User: The target is the bacterial SMI1-KNR4 cell-wall protein.

Target sequence: MEDVIQYILETNGPDETPPELPDEQLLARIEKEHGIQLPAGLREFLLCVGDVERGRLEPVTVTDEDRHTYLPELMEIAWDQGVPRDLIVLCEDEGDFYLVGPDGAVVLWRCIGEGGLTEDRWESVWDWARDEWLRL

Starting nanobody, numbered sequentially along the chain: QVQLVQSGGGLVQAGGSLRLSCAASVRDLRILLFGWYRQAPGKQRELVADILLGNYTHYADSGKGRFTISRDNAKNTVYLQMNRLKPEDTAVYYCHAIFYLGRIGEAWGQGTQVTVSS

Folding the sequences together gives this model.
């Protein structure tokens, strides 16, 4: 069995500063400043695990404007691709987007060809987290 | 290394109840997801229930309405309360954890036998 400390040392190179957890005040400011409305499931996700970044998929963060996961910047990219304004980016994956709708469900947007939504669907952000994000 | 130590289980008559417990060996570890799985003889292991950080729960159909998963984050412990047990619930029950410590990792418990007599 690998030692947990050894696991950390083997998977992390020179120390990168991880993102911080947001608070409700920051989320409200992001919503107001960028004209977005965070669905309740995504709001909860960011408050609970919005500082977890490593893994195959890296969900959005809100605490560092310079990260490639920064939600407001990813929203601008998604809107430029024609993503509807009421779908909020949960995670970017090689140009594709996992998006959260106002009903809390997660859908997949492909960038290939004309782009657009696929038939893929998760009933909540946490269903997506269990089935996609944390799938080892 | 992260170890999950299970307790509970045993022999019970149909209609009875059991409570399974599973504790992580490292107390300061952030566990993103706890799960309970079971495996009956000759069958594949199947999910019973899981619970995410923030207490968001999910239940497989086989135990829905009879089983309750919960967690105590201060003790890094997950519980499975099983009520109105049926002989079909007889299996080895395994706890599972996905944790974060600079990277996402995984651990499994040793398993505990649950036997429900008719």

Reply: All structures and binding effects here are computed, not measured.

User: What does changing the binder's leucine 53 to isoleucine, in CDR2, do?

Reply: Predicted affinity rises, and this becomes the template, the best design so far. Leucine only grazes the target's Cys48, Val49 and Trp126, whereas isoleucine, which branches nearer the backbone, packs against Val49 and Trp126. Elsewhere, binder His58 gains a hydrogen bond to target Arg130, while CDR3 loses some packing.

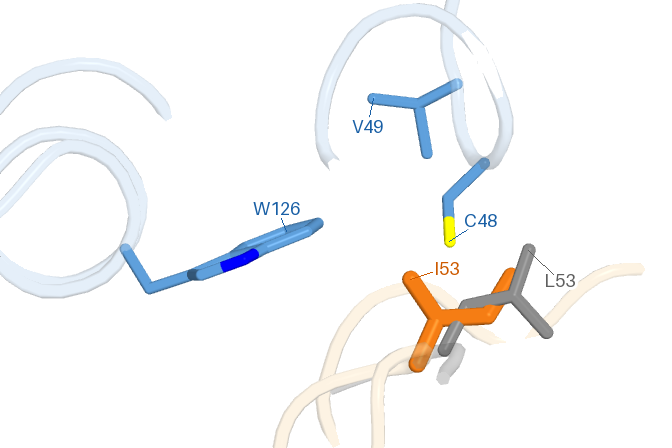
Leucine 53 (gray) to isoleucine (orange), with target Cys48, Val49 and Trp126 in blue. Throughout, dashed lines are the polar contacts of just the one model drawn; some don't hold up in repeat predictions, and the text doesn't count them.

User: What about isoleucine 53 to tryptophan together with isoleucine 104 to tryptophan, in CDR3?

Reply: Computed binding goes down sharply. In the template, Ile53 rests on target Val49 and Trp126, and Ile104 on target Val52 and Arg54. The variant cannot be placed reliably. The rings may be too bulky, but neither change can be blamed alone.

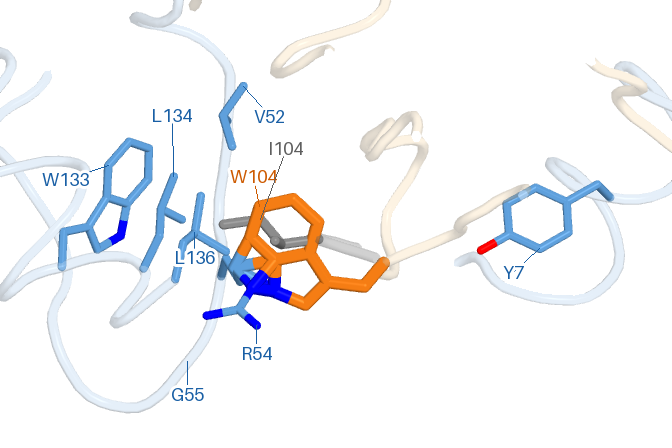
Isoleucine 104 to tryptophan, near target Val52, Arg54 and Leu134.

User: And arginine 30 to isoleucine in CDR1, with arginine 103 to phenylalanine in CDR3?

Reply: The pair is predicted to destabilize the complex greatly, leaving its geometry uncertain. It removes a possible repulsion between binder Arg103 and target Arg54, but also the salt bridge from binder Arg30 to target Asp51.

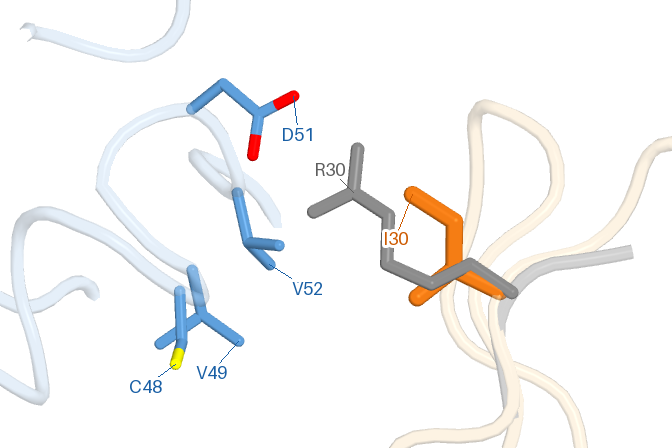
Arginine 30 to isoleucine, overlaid on the template's pose, with target Cys48 and Asp51.

User: What happens with arginine 30 to tyrosine alone?

Reply: Predicted affinity falls steeply, and no dependable binding mode emerges. Tyrosine can form hydrogen bonds but has no positive charge to pair with target Asp51, which probably explains the loss.

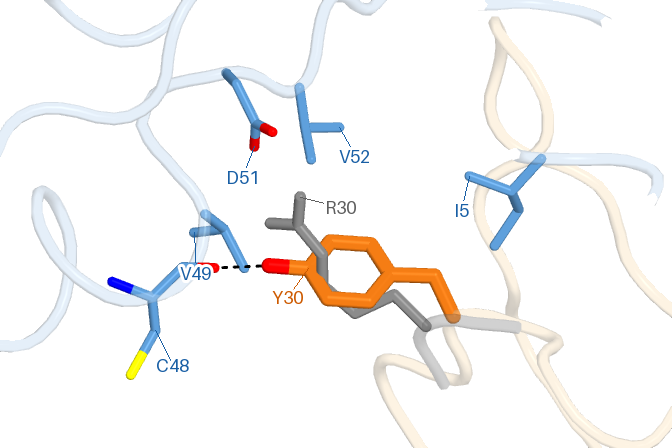
Arginine 30 to tyrosine, beside target Cys48, Val49 and Asp51.

User: How does isoleucine 104 to leucine fare?

Reply: Computed binding is about level, so the template stays. The side chain trades target Val52 and Arg54 for Leu134 and Leu136. Binder Leu101 and Arg103 gain packing near the target's N-terminus, while binder His58 loses its hydrogen bond. These effects may cancel.

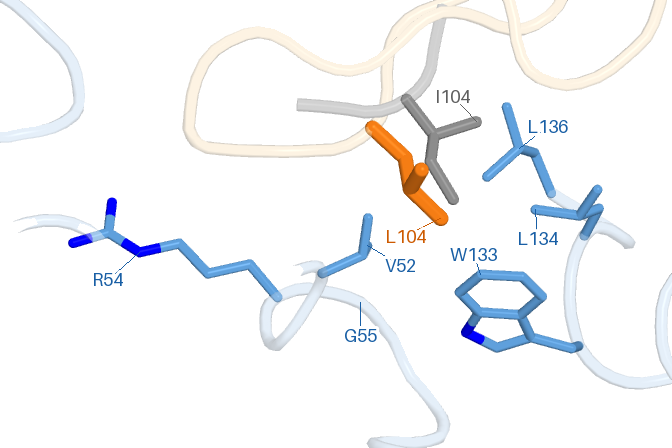
Isoleucine 104 to leucine, among target Val52, Arg54, Leu134 and Leu136.

User: What of leucine 32 to glutamate in CDR1, plus aspartate 50 to isoleucine in CDR2?

Reply: This variant is predicted to bind far more weakly, with no trustworthy placement. In the template, Leu32 touches target Leu134, and Asp50 forms a salt bridge with target Arg130. Putting charge into a hydrophobic contact and removing it from an ion pair could each be costly.

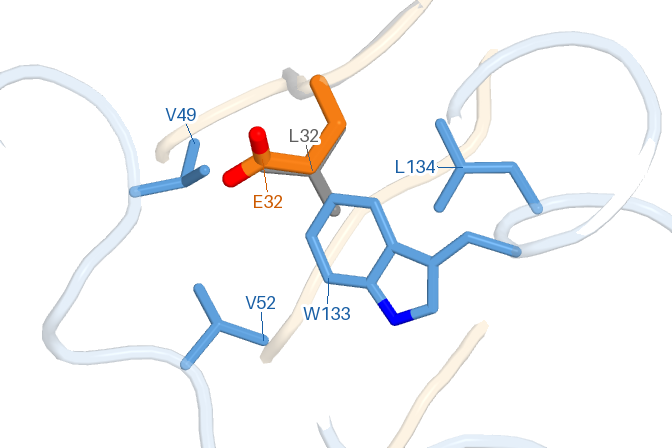
Leucine 32 to glutamate, overlaid on the template's pose, with target Val49, Trp133 and Leu134.

User: And just leucine 32 to alanine?

Reply: Computed binding goes down a long way, and the complex is poorly defined. Alanine is probably too short to replace leucine against target Leu134, suggesting that this position needs hydrophobic bulk.

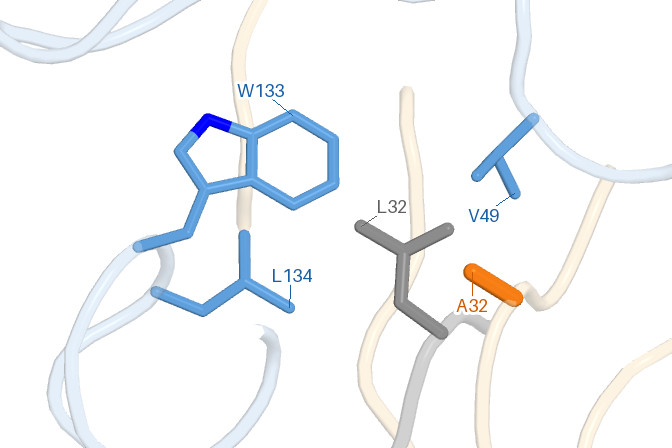
Leucine 32 to alanine, facing target Val49, Trp133 and Leu134.

User: What does arginine 30 to leucine do?

Reply: It is predicted to destabilize the complex severely, with no convincing bound structure. Every replacement for Arg30 has removed the charge facing target Asp51, so that salt bridge looks important.

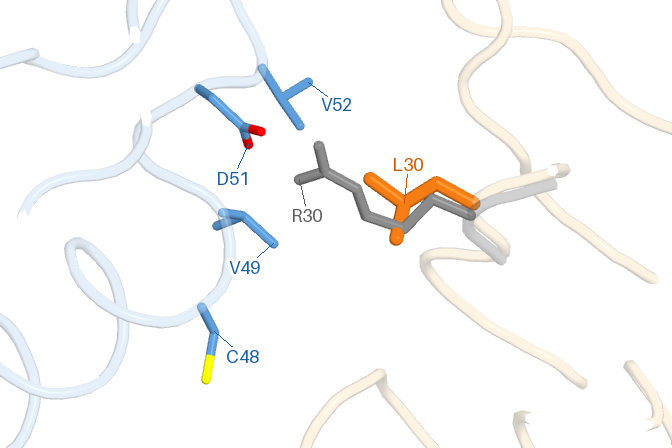
Arginine 30 to leucine, with target Cys48, Asp51 and Val52.

User: How about leucine 52 to phenylalanine with glycine 54 to isoleucine, both in CDR2?

Reply: The design is predicted to bind more tightly, and both changes enter the template. Where Leu52 meets only target Trp126, phenylalanine also reaches Ala129, Arg130 and Leu134 along that helix. Gly54 hardly reaches target Glu44, but isoleucine lies against Glu44, Cys48 and Trp126. Binder Leu32, Asp50 and Ile53 lose some packing, while Tyr56 and Leu101 gain some. Broader nonpolar coverage plausibly helps, though the trial does not separate the two changes.

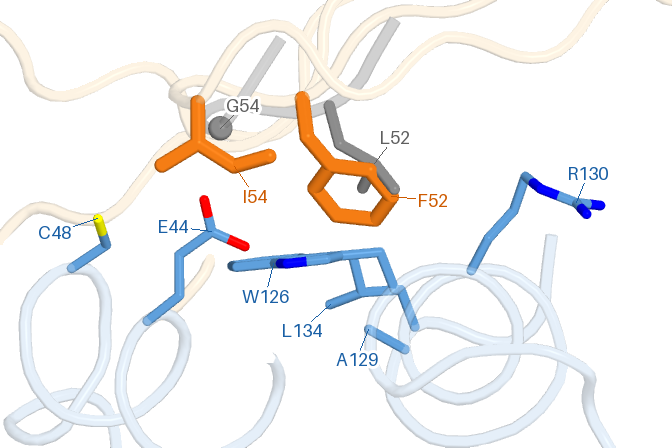
Leucine 52 to phenylalanine and glycine 54 to isoleucine, with target Glu44, Cys48, Trp126 and Arg130.

User: What follows from aspartate 50 to serine, with leucine 101 to threonine in CDR3?

Reply: Predicted affinity falls heavily, and the binder's position becomes uncertain. Asp50 only brushes target Arg130 in this template, while Leu101 sits on target Val4 and Ile8. The smaller, more polar threonine may suit that patch poorly, and the lost negative charge may matter too.

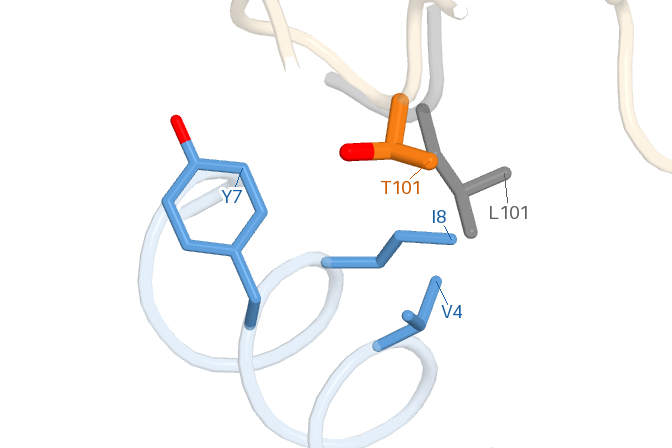
Leucine 101 to threonine, overlaid on the template's pose, with target Val4, Tyr7 and Ile8.

User: And histidine 58 to glutamine, in CDR2?

Reply: Predicted affinity is essentially unchanged, so histidine stays. Both polar side chains lie against target Arg130, apparently doing the same job.

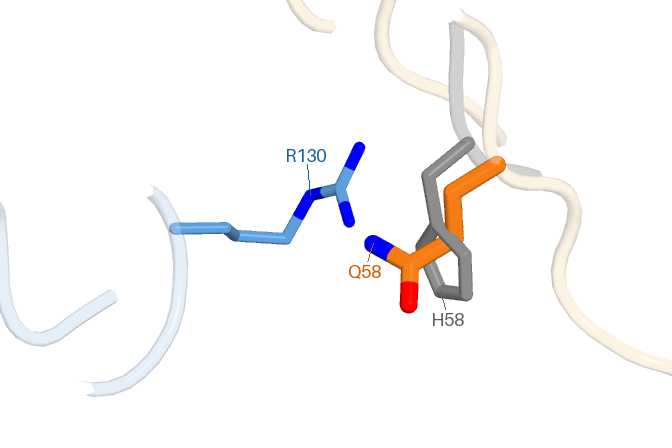
Histidine 58 to glutamine, beside target Arg130.

User: What about isoleucine 54 to proline with arginine 103 to asparagine?

Reply: Computed binding goes down. Proline keeps target Cys48 but loses Glu44 and Trp126. Asparagine finds no steady partner where arginine meets target Tyr7 and Arg54. Binder Arg30 and Tyr100 also lose hydrogen bonds to the target's backbone, so several losses could contribute.

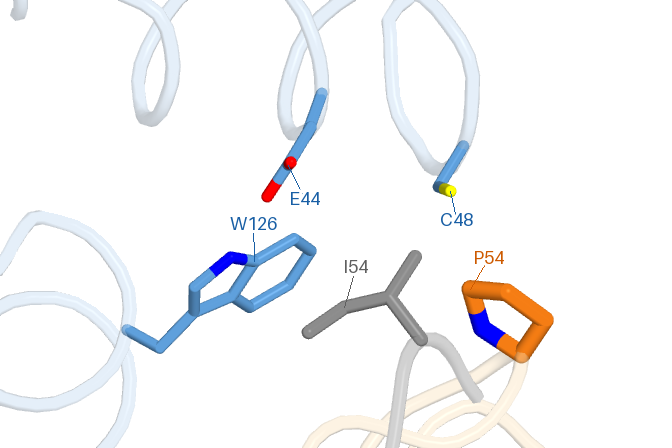
Isoleucine 54 to proline, with target Glu44, Cys48 and Trp126.

User: How do phenylalanine 52 to tyrosine and isoleucine 53 to threonine fare together?

Reply: They are predicted to destabilize the complex greatly, and no reliable arrangement appears. In the template, Phe52 covers the target's Trp126 helix and Ile53 skims target Cys48. Each change introduces a hydroxyl that may be costly to bury, but their separate effects are unknown.

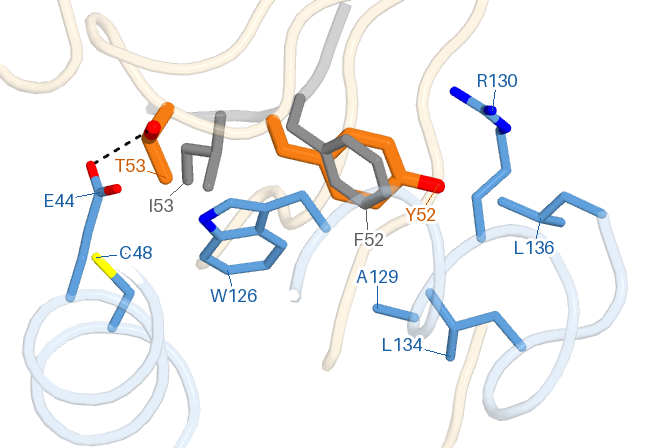
Phenylalanine 52 to tyrosine and isoleucine 53 to threonine, near target Cys48, Trp126 and Arg130.

User: What does isoleucine 104 to leucine do on the current template?

Reply: Computed binding holds roughly steady, and isoleucine stays. Leucine keeps the contact with target Val52 and adds Leu134, without evident benefit.

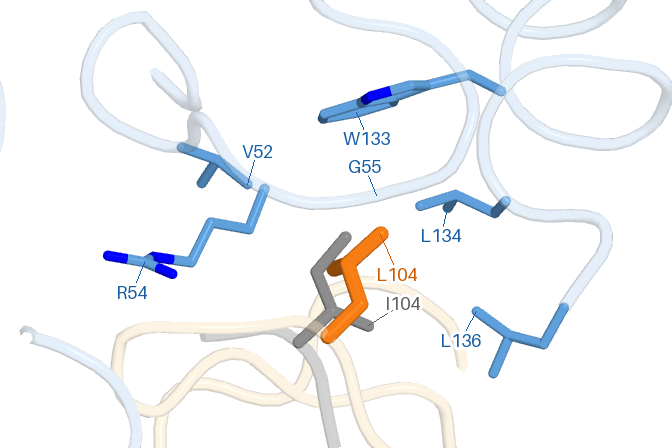
Isoleucine 104 to leucine, with target Val52, Trp133 and Leu134.

User: And isoleucine 54 to leucine?

Reply: This design is predicted to bind much more weakly. Leucine retains target Glu44 and Cys48 but loses Trp126, while binder Ile53 gains packing against target Cys48. Of the residues tried here, only isoleucine reaches Trp126. That may matter, though the contacts do not explain so large a drop.

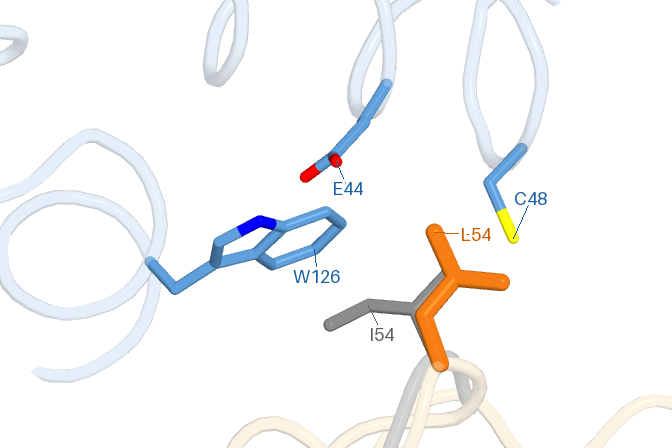
Isoleucine 54 to leucine, beside target Glu44, Cys48 and Trp126.

User: What happens with tyrosine 100 to valine, in CDR3?

Reply: Predicted affinity rises, and valine joins the template. It keeps tyrosine's contact with target Val52, but the hydrogen bond to the target's Asp51 backbone disappears. The binder shifts: its Leu32 gains target Val49 and Trp133, its Ile53 gains target Cys48, and its Ile54 leaves target Glu44 and Cys48. The smaller side chain may let CDR1 settle onto the hydrophobic surface.

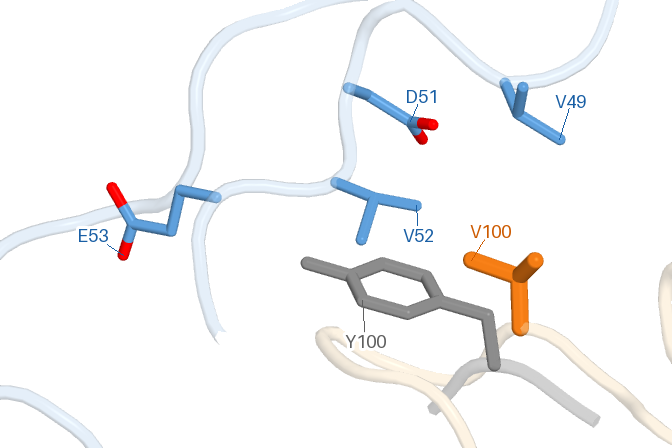
Tyrosine 100 to valine, with target Val49, Asp51 and Val52.

User: Which design is best overall?

Reply: The one carrying Phe52, Ile53, Ile54 and Val100. It is predicted to bind far more tightly than the start, with a confidently modelled interface.

Its sequence: QVQLVQSGGGLVQAGGSLRLSCAASVRDLRILLFGWYRQAPGKQRELVADIFIINYTHYADSGKGRFTISRDNAKNTVYLQMNRLKPEDTAVYYCHAIFVLGRIGEAWGQGTQVTVSS

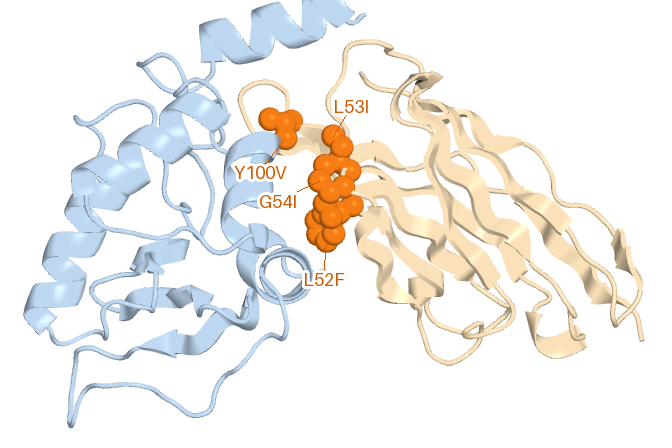
The final complex, with the target pale blue, the binder pale orange and the changed side chains as orange spheres.

User: What does this target want from a binder?

Reply: The predictions favor closely fitted hydrophobic side chains alongside a charged anchor. Binder Arg30 supplies that charge, pairing with target Asp51 and hydrogen bonding to the target's Cys48 backbone. Binder Leu32 provides nonpolar bulk against target Val49, Trp126 and Trp133.

In CDR2, they favor aromatic Phe52 along the target helix from Trp126 to Leu134, with branched Ile53 on target Cys48 and Ile54 on target Trp126. Binder Asp50 and His58 meet target Arg130, and binder Tyr56, never varied, hydrogen bonds to target Ser124 and Asp127. In CDR3, aliphatic Ile98, Val100 and Ile104 together cover target Val52, Leu134 and Leu136.

On the binder, Gln58 and Leu104 appear tolerated. The predictions argue against neutralizing Arg30, shrinking Leu32 or changing isoleucine 54 to leucine. Tryptophans at 53 and 104, hydroxyls at 52 and 53, proline at 54, and replacements for Asp50, Leu101 or Arg103 also look unfavorable, though that evidence comes only from paired changes.